Q: The target is the YlxR domain-containing protein from Brockia lithotrophica: MKHVPMRTCIGCGEERPKASLVRLVRTPEGDIAVDPTGRRPGRGAYLCPSRECFQRARKRRAFSRAFRMEVSEETLVKLEAEWEAYLRAREAEATSDPSGKIYAADAARGSAERGERSAPVGEET

The starting design is a 65-residue minibinder: PPEEEKRRKLRKDLGYIMYYLGNKTYDIIQELKKTGDEKEARKKFRKLRRLMIRLMKNYAKKAAQ

Modelled complex:
């Protein structure tokens, strides 16, 4: 029987299957990014896919501890924006998939798809 | 090219900053509609304005580098 990899959510502190958590990664510029596929290189940390766990992590200064860095106001603003976009994309995908599958929504993939598939509003007319 | 990648990253940062500010503006307006508390809404908008100024200064500084 294969091992189920486990990770701890930096928001709530619960140990959970890695597949049920969303990876965050430290970028070379000292920012923090959402890494839904888990394939980006760099130091990682894991968070439940919820607004509550994000706010808990922010209140506890868990990002600073996890990534061993000072986390600027700008970094938190960008991360919260990216997190909200990711959660919204994940929720939309879960409700629109008739198979009932729930994907770990890729905020970067969703943004690329909108940029690739969508024209600016005026071009459709 | 490193300069093209720098500009692309700066545009992405601005996108997230603007998205954040829009979400917070929407939240303040919805709370005002619900409570009618104009004084609290003005206080929150002043805080949001100060945050926006700090973020735009940092963006401009990075863009000039």
């Amino acid at each position: 029987m294969k091992h189920v990899p486990m990770r701890t959510c930096i928001g709530c502190g619960e140990e959970r299957p890695k597949a049920s958590l969303v990876r965050l990664v430290r970028t070379p510029e000292g920012d923090i990014a959402v890494d839904p596929t888990g394939r980006r290189p760099g130091r990682g940390a894991y968070l439940c896919p919820s607004r509550e766990c994000f706010q808990r992590a922010r209140k506890r200064r868990a990002f600073s501890r996890a990534f061993r860095m000072e986390v600027s106001e700008e970094t938190l603003v960008k991360l919260e924006a990216e997190w909200e976009a990711y959660l919204r994309a994940r929720e939309a995908e879960a409700t629109s998939d008739p198979s009932g599958k729930i994907y770990a929504a890729d905020a970067a993939r969703g943004s690329a798809e909108r940029g690739e598939r969508s024209a600016p509003v005026g071009e459709e007319t | 090219p490193p300069e093209e990648e720098k500009r692309r990253k700066l545009r992405k940062d601005l996108g997230y900053i603007m998205y954040y500010l829009g979400n917070k503006t929407y939240d303040i307006i919805q709370e005002l509609k619900k409570t009618g508390d104009e004084k609290e809404a003005r206080k929150k908008f002043r805080k949001l304005r100060r945050l926006m100024i700090r973020l735009m200064k940092n963006y401009a500084k990075k863009a000039a580098q």

Where do they meet?

A: Mainly along a helical, largely acidic stretch of the target from E73 to R88, with E29 and D31 nearby. The binder's first helix presents K9, D13, Y16, Y19, Y20 and K24, and its second adds L51, R54, L55 and K62. Every structure and effect described here comes from computer prediction, not measurement. Each step is compared with the incumbent, the best design so far.

Q: The first replacement is D to Q at position 13. Binder D13 forms a salt bridge with target K78, though it lies near the acidic D31 and E74. Claim: the variant is a better predicted binder than the starting design. Agree or disagree?

A: Disagree; it is predicted to bind far worse, and no reliable pose emerges. Glutamine cannot form the salt bridge, which probably matters more than any relief from the neighboring acids.

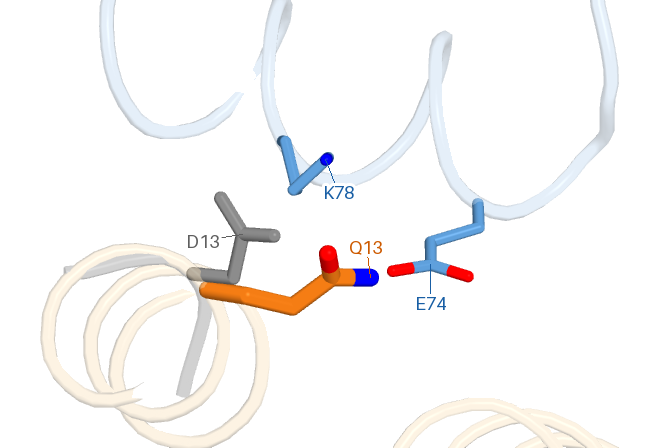
D to Q at position 13 beside target E74 and K78, with the old side chain gray, the new one orange and target residues blue. These views use one predicted model apiece and draw its polar contacts as dashes; the text follows the consensus of the predictions, so the two can differ.

Q: How would D to K at position 13, in place of that same partner for K78, change the interaction?

A: It would weaken it greatly, by prediction, again leaving the binder's placement uncertain. Lysine might suit the target's acids, but it would face K78 with a like charge. Both results suggest that the negative charge matters here.

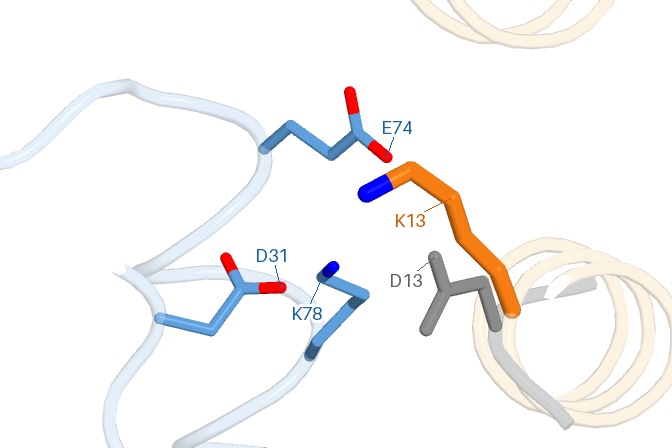
D to K at position 13, with target D31, E74 and K78.

Q: Binder R54, on the second helix, forms a salt bridge with target E73. Would you expect R to M at position 54 to help engagement?

A: No, it should hinder it, and the modelled complex has no dependable arrangement. Methionine is long and flexible but uncharged, so the likely cost is the pairing with E73.

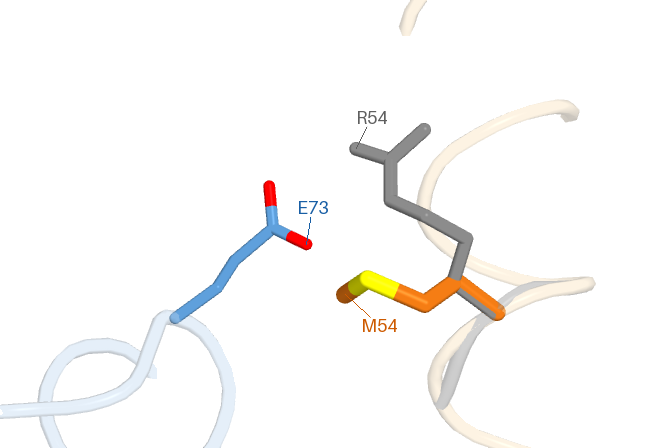
R to M at position 54, with target E73.

Q: Next is R to E at position 54, again replacing the partner of target E73. Claim: this variant is predicted to outbind the incumbent. Agree?

A: Disagree; predicted binding is far worse, with no trustworthy pose. Glutamate presumably turns an attraction to E73 into a repulsion.

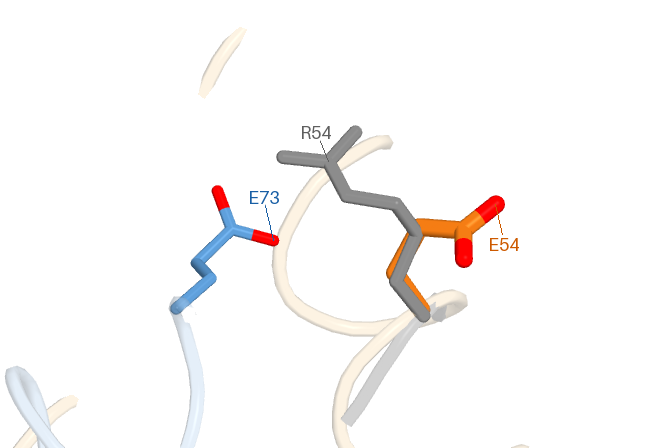
R to E at position 54, with target E73.

Q: Binder L21, in the first helix, makes no consistent contact with the target. How would L to Y at position 21 change the interaction?

A: It is predicted to strengthen it, and this variant becomes the incumbent. The pose shifts, yet Y21 has no regular partner on the target either. The contacts don't explain the gain, though an indirect effect on how the helices sit is possible.

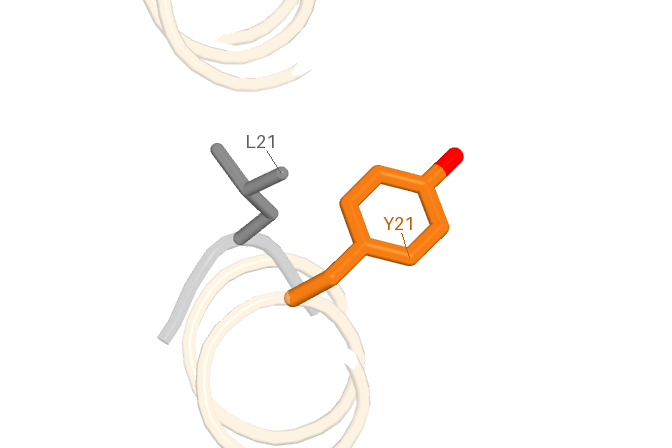
L to Y at position 21, with no target residue close enough to draw.

Q: Binder K12 also lacks a lasting contact with the target. Would you expect K to H at position 12 to help?

A: No, it should hinder engagement. The binder moves, and H12 only grazes E124 near the target's C-terminus. Losing positive charge near an acidic surface may be responsible, but no specific lost contact shows that.

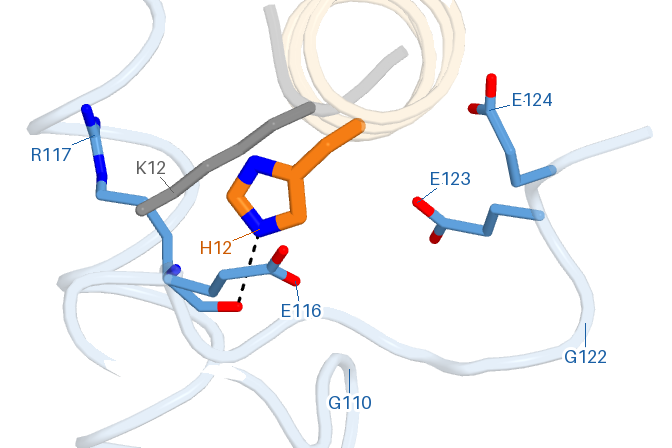
K to H at position 12, with target residues including E116, R117, E123 and E124.

Q: Binder Y16 rests against target K78, A81 and E82. Claim: Y to R at position 16 gives a better predicted binder than the incumbent. Agree or disagree?

A: Disagree; it is expected to bind far worse, and no convincing pose is found. Arginine could in principle pair with E82, but it brings positive charge beside K78 and probably makes a poor cover for the nonpolar A81.

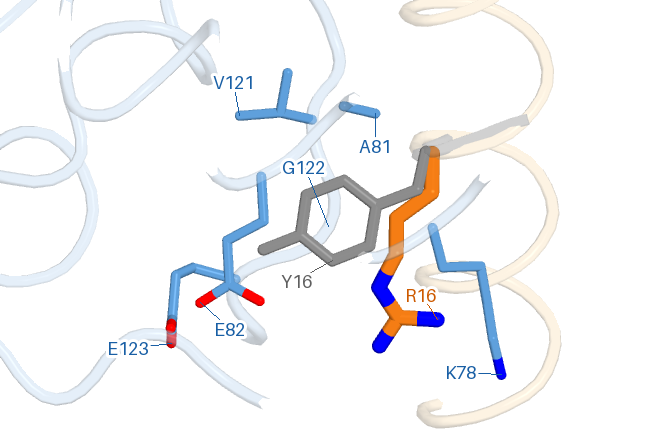
Y to R at position 16, with target residues including K78, A81 and E82.

Q: In the incumbent, binder N23 forms a hydrogen bond with target R88. How would N to D at position 23 change the interaction?

A: The prediction is a large weakening, with the binding arrangement unresolved. Aspartate looks like a natural partner for arginine, but target E80 and E84 are also nearby and may repel it.

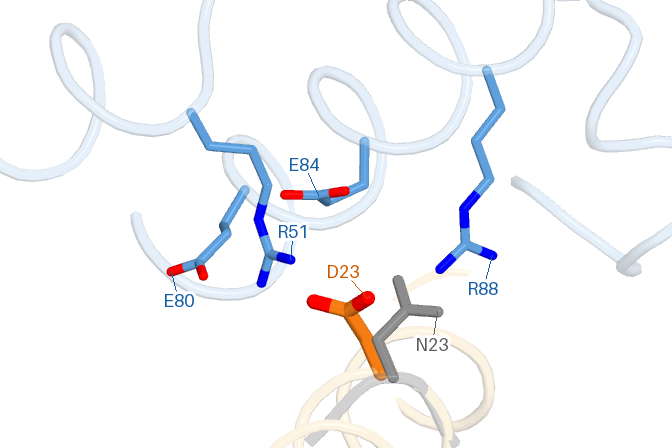
N to D at position 23, with target R51, E80, E84 and R88.

Q: Binder G15, in the first helix, has no regular contact with the target. Would you expect G to S at position 15 to help?

A: No, it should hinder engagement. S15 finds no consistent partner, while the pose shifts and binder K24 comes near the like-charged target R51. That repulsion may contribute, although it is unclear why serine moves the binder.

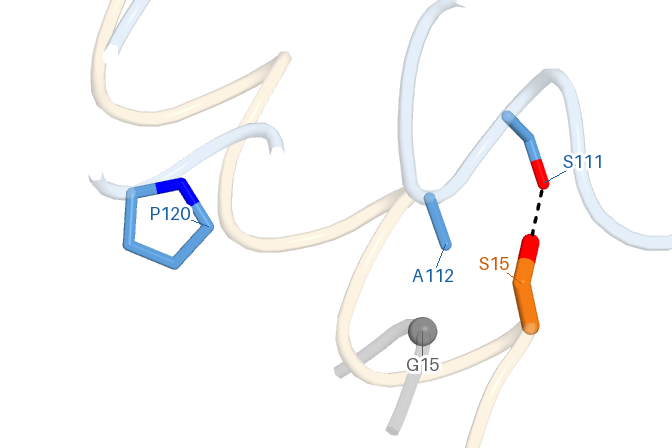
G to S at position 15, with target S111, A112 and P120.

Q: Binder K24 forms a salt bridge with target E80 and lies near target R58. Claim: Y replacing K at position 24 improves predicted binding. Agree?

A: Disagree; it comes out far worse in the prediction, without a reliable pose. Tyrosine removes the like charge near R58, but the lost bridge to E80 probably counts for more, and a bulky ring may fit poorly.

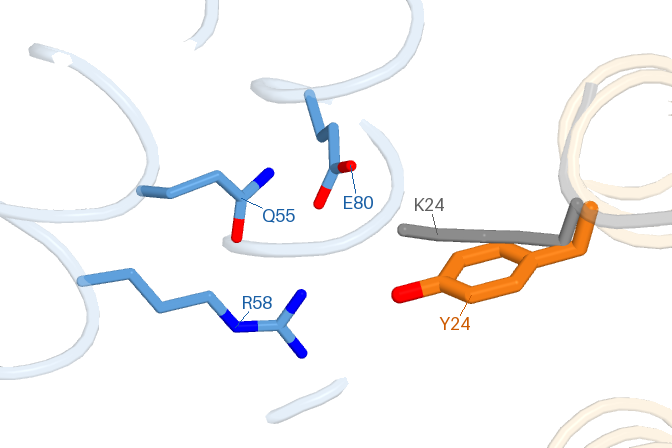
K to Y at position 24, with target Q55, R58 and E80.

Q: Binder Y20 lies against target V77 and E80. How would Y to R at position 20 change the interaction?

A: It is expected to weaken it severely, and the binder's position becomes uncertain. A possible charge pair with E80 apparently cannot substitute for a broad ring against the hydrophobic V77.

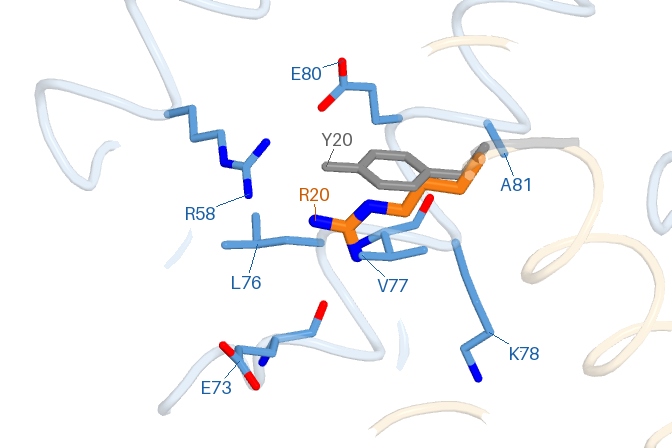
Y to R at position 20, with target residues including R58, V77 and E80.

Q: Would you expect Y to Q at position 20, replacing the same ring over V77 and E80, to help?

A: No, it should hinder engagement greatly, and again no dependable pose appears. Neutral glutamine fares badly just as arginine does, so the likely common problem is the loss of the ring's nonpolar surface.

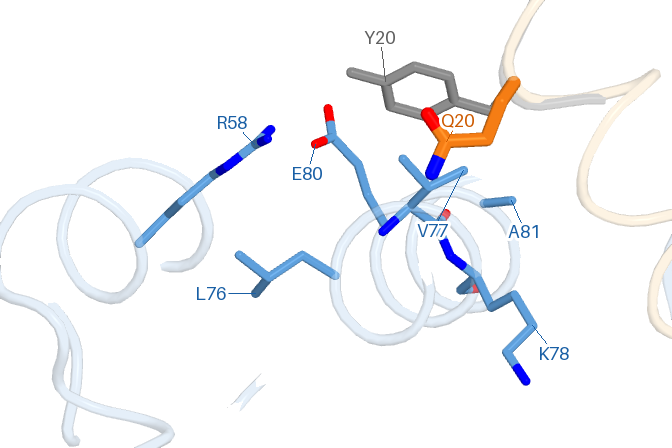
Y to Q at position 20, with target residues including V77, E80 and A81.

Q: Now N to H at position 23, where the asparagine is hydrogen-bonded to target R88. Claim: the variant is predicted to bind better than the incumbent. Agree or disagree?

A: Disagree; computed binding is far worse, and the pose is in doubt. Histidine can form hydrogen bonds but is larger and differently shaped. Taken with aspartate, this suggests that the spot suits a small, neutral amide.

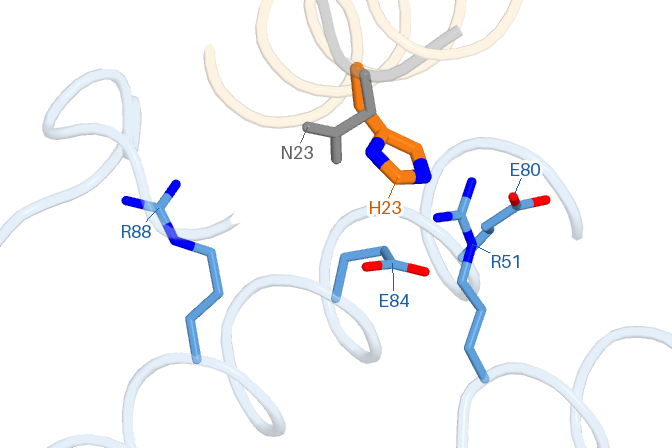
N to H at position 23, with target R51, E80, E84 and R88.

Q: Binder E5, near the start of the first helix, has no persistent contact with the target. How would E to K at position 5 change the interaction?

A: It is predicted to strengthen it greatly, so this variant, which keeps Y21, is the new incumbent. K5 just brushes target E29, and binder D13 is again close to target D31. These contacts hardly account for so large a gain. Exchanging negative for positive charge near E29 plausibly improves attraction over a longer range.

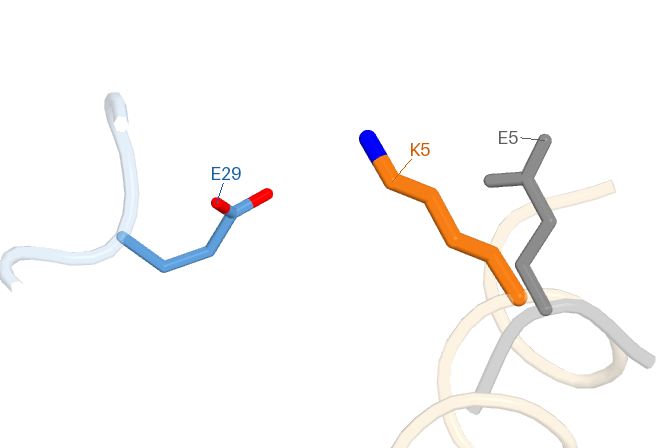
E to K at position 5, with target E29.

Q: Binder M18, also in the first helix, makes no sustained contact with the target. Would you expect M to F at position 18 to help?

A: No, it should hinder engagement. F18 does not settle against the target either, so the contacts offer no explanation. The rigid ring might disturb the binder's own packing.

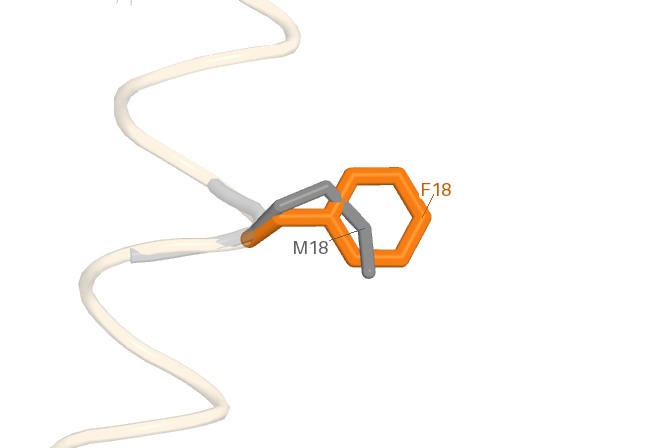
M to F at position 18, with no target residue close enough to draw.

Q: Binder R54 still forms its salt bridge with target E73. Claim: R to Y at position 54 makes a better predicted binder. Agree?

A: Disagree; it is predicted to bind far worse. The pose shifts, and Y54 keeps no regular contact with the target. Methionine, glutamate and tyrosine all lack a positive charge for E73, the simplest explanation for their losses.

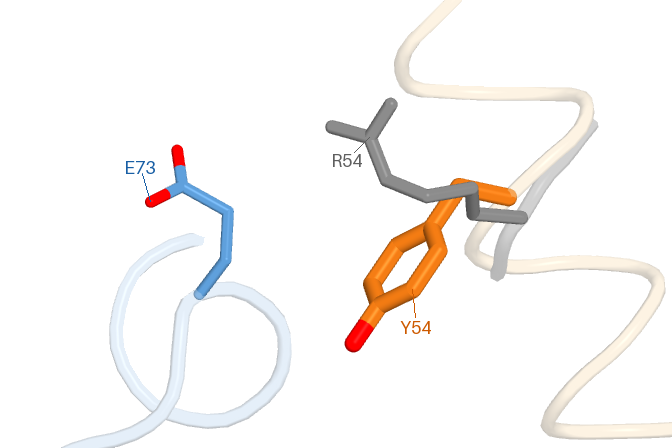
R to Y at position 54, with target E73.

Q: Binder Y16 still rests on target K78, A81 and E82. How would Y to L at position 16 change the interaction?

A: It would strengthen it, according to the prediction, and the variant becomes the incumbent. L16 lies against the same residues in a shifted pose. Given the arginine result, this site seems to prefer a largely nonpolar side chain, and compact leucine may fit more snugly over A81 and the carbon stems of K78 and E82.

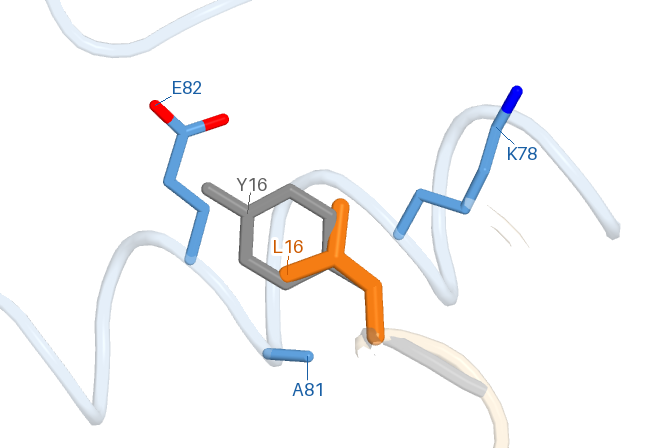
Y to L at position 16, with target K78, A81 and E82.

Q: Which design is best overall?

A: The one carrying E to K at position 5, Y to L at position 16 and L to Y at position 21. It is predicted to bind far better than the start, and its modelled interface is well defined. Its sequence is: PPEEKKRRKLRKDLGLIMYYYGNKTYDIIQELKKTGDEKEARKKFRKLRRLMIRLMKNYAKKAAQ

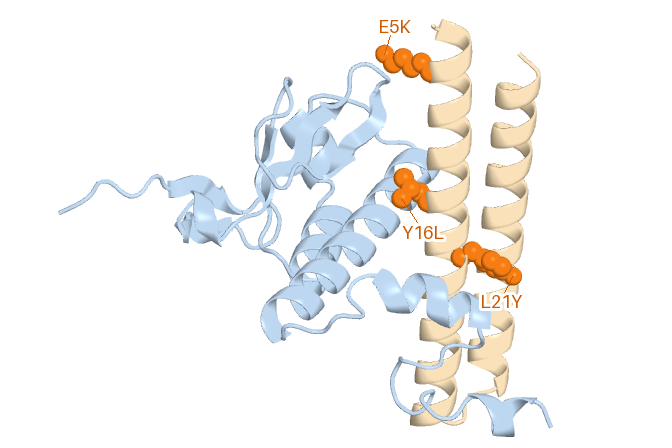
The final complex, with the target pale blue, the binder pale orange and side chains that differ from the start as orange spheres.

Q: What does this target want from a binder?

A: The predictions favor nonpolar packing along the target's helix, bordered by matched charges. On the binder, that means leucine at 16 over A81 and a tyrosine ring at 20 over V77. Around them belong aspartate at 13 for K78, lysine at 24 for E80, arginine at 54 for E73 and asparagine at 23 for R88. Lysine at 5, near E29, is also favored, as is tyrosine at 21 for reasons that remain unclear.

Other modelled contacts are untested by replacement. Binder K9 and K62 form salt bridges with target D31 and E74, respectively. Binder Y19 covers A81, E84 and A85 and hydrogen-bonds to R88, while binder Y26 rests on R117, L51 on E73, and L55 on E74 and V77.

The predictions argue against removing or reversing the charges at 13, 24 and 54, putting arginine at 16, trading the ring at 20 for a flexible polar chain, or exchanging N23 for aspartate or histidine. Positions without steady contacts need care too, since the replacements at 12, 15 and 18 all lower predicted binding.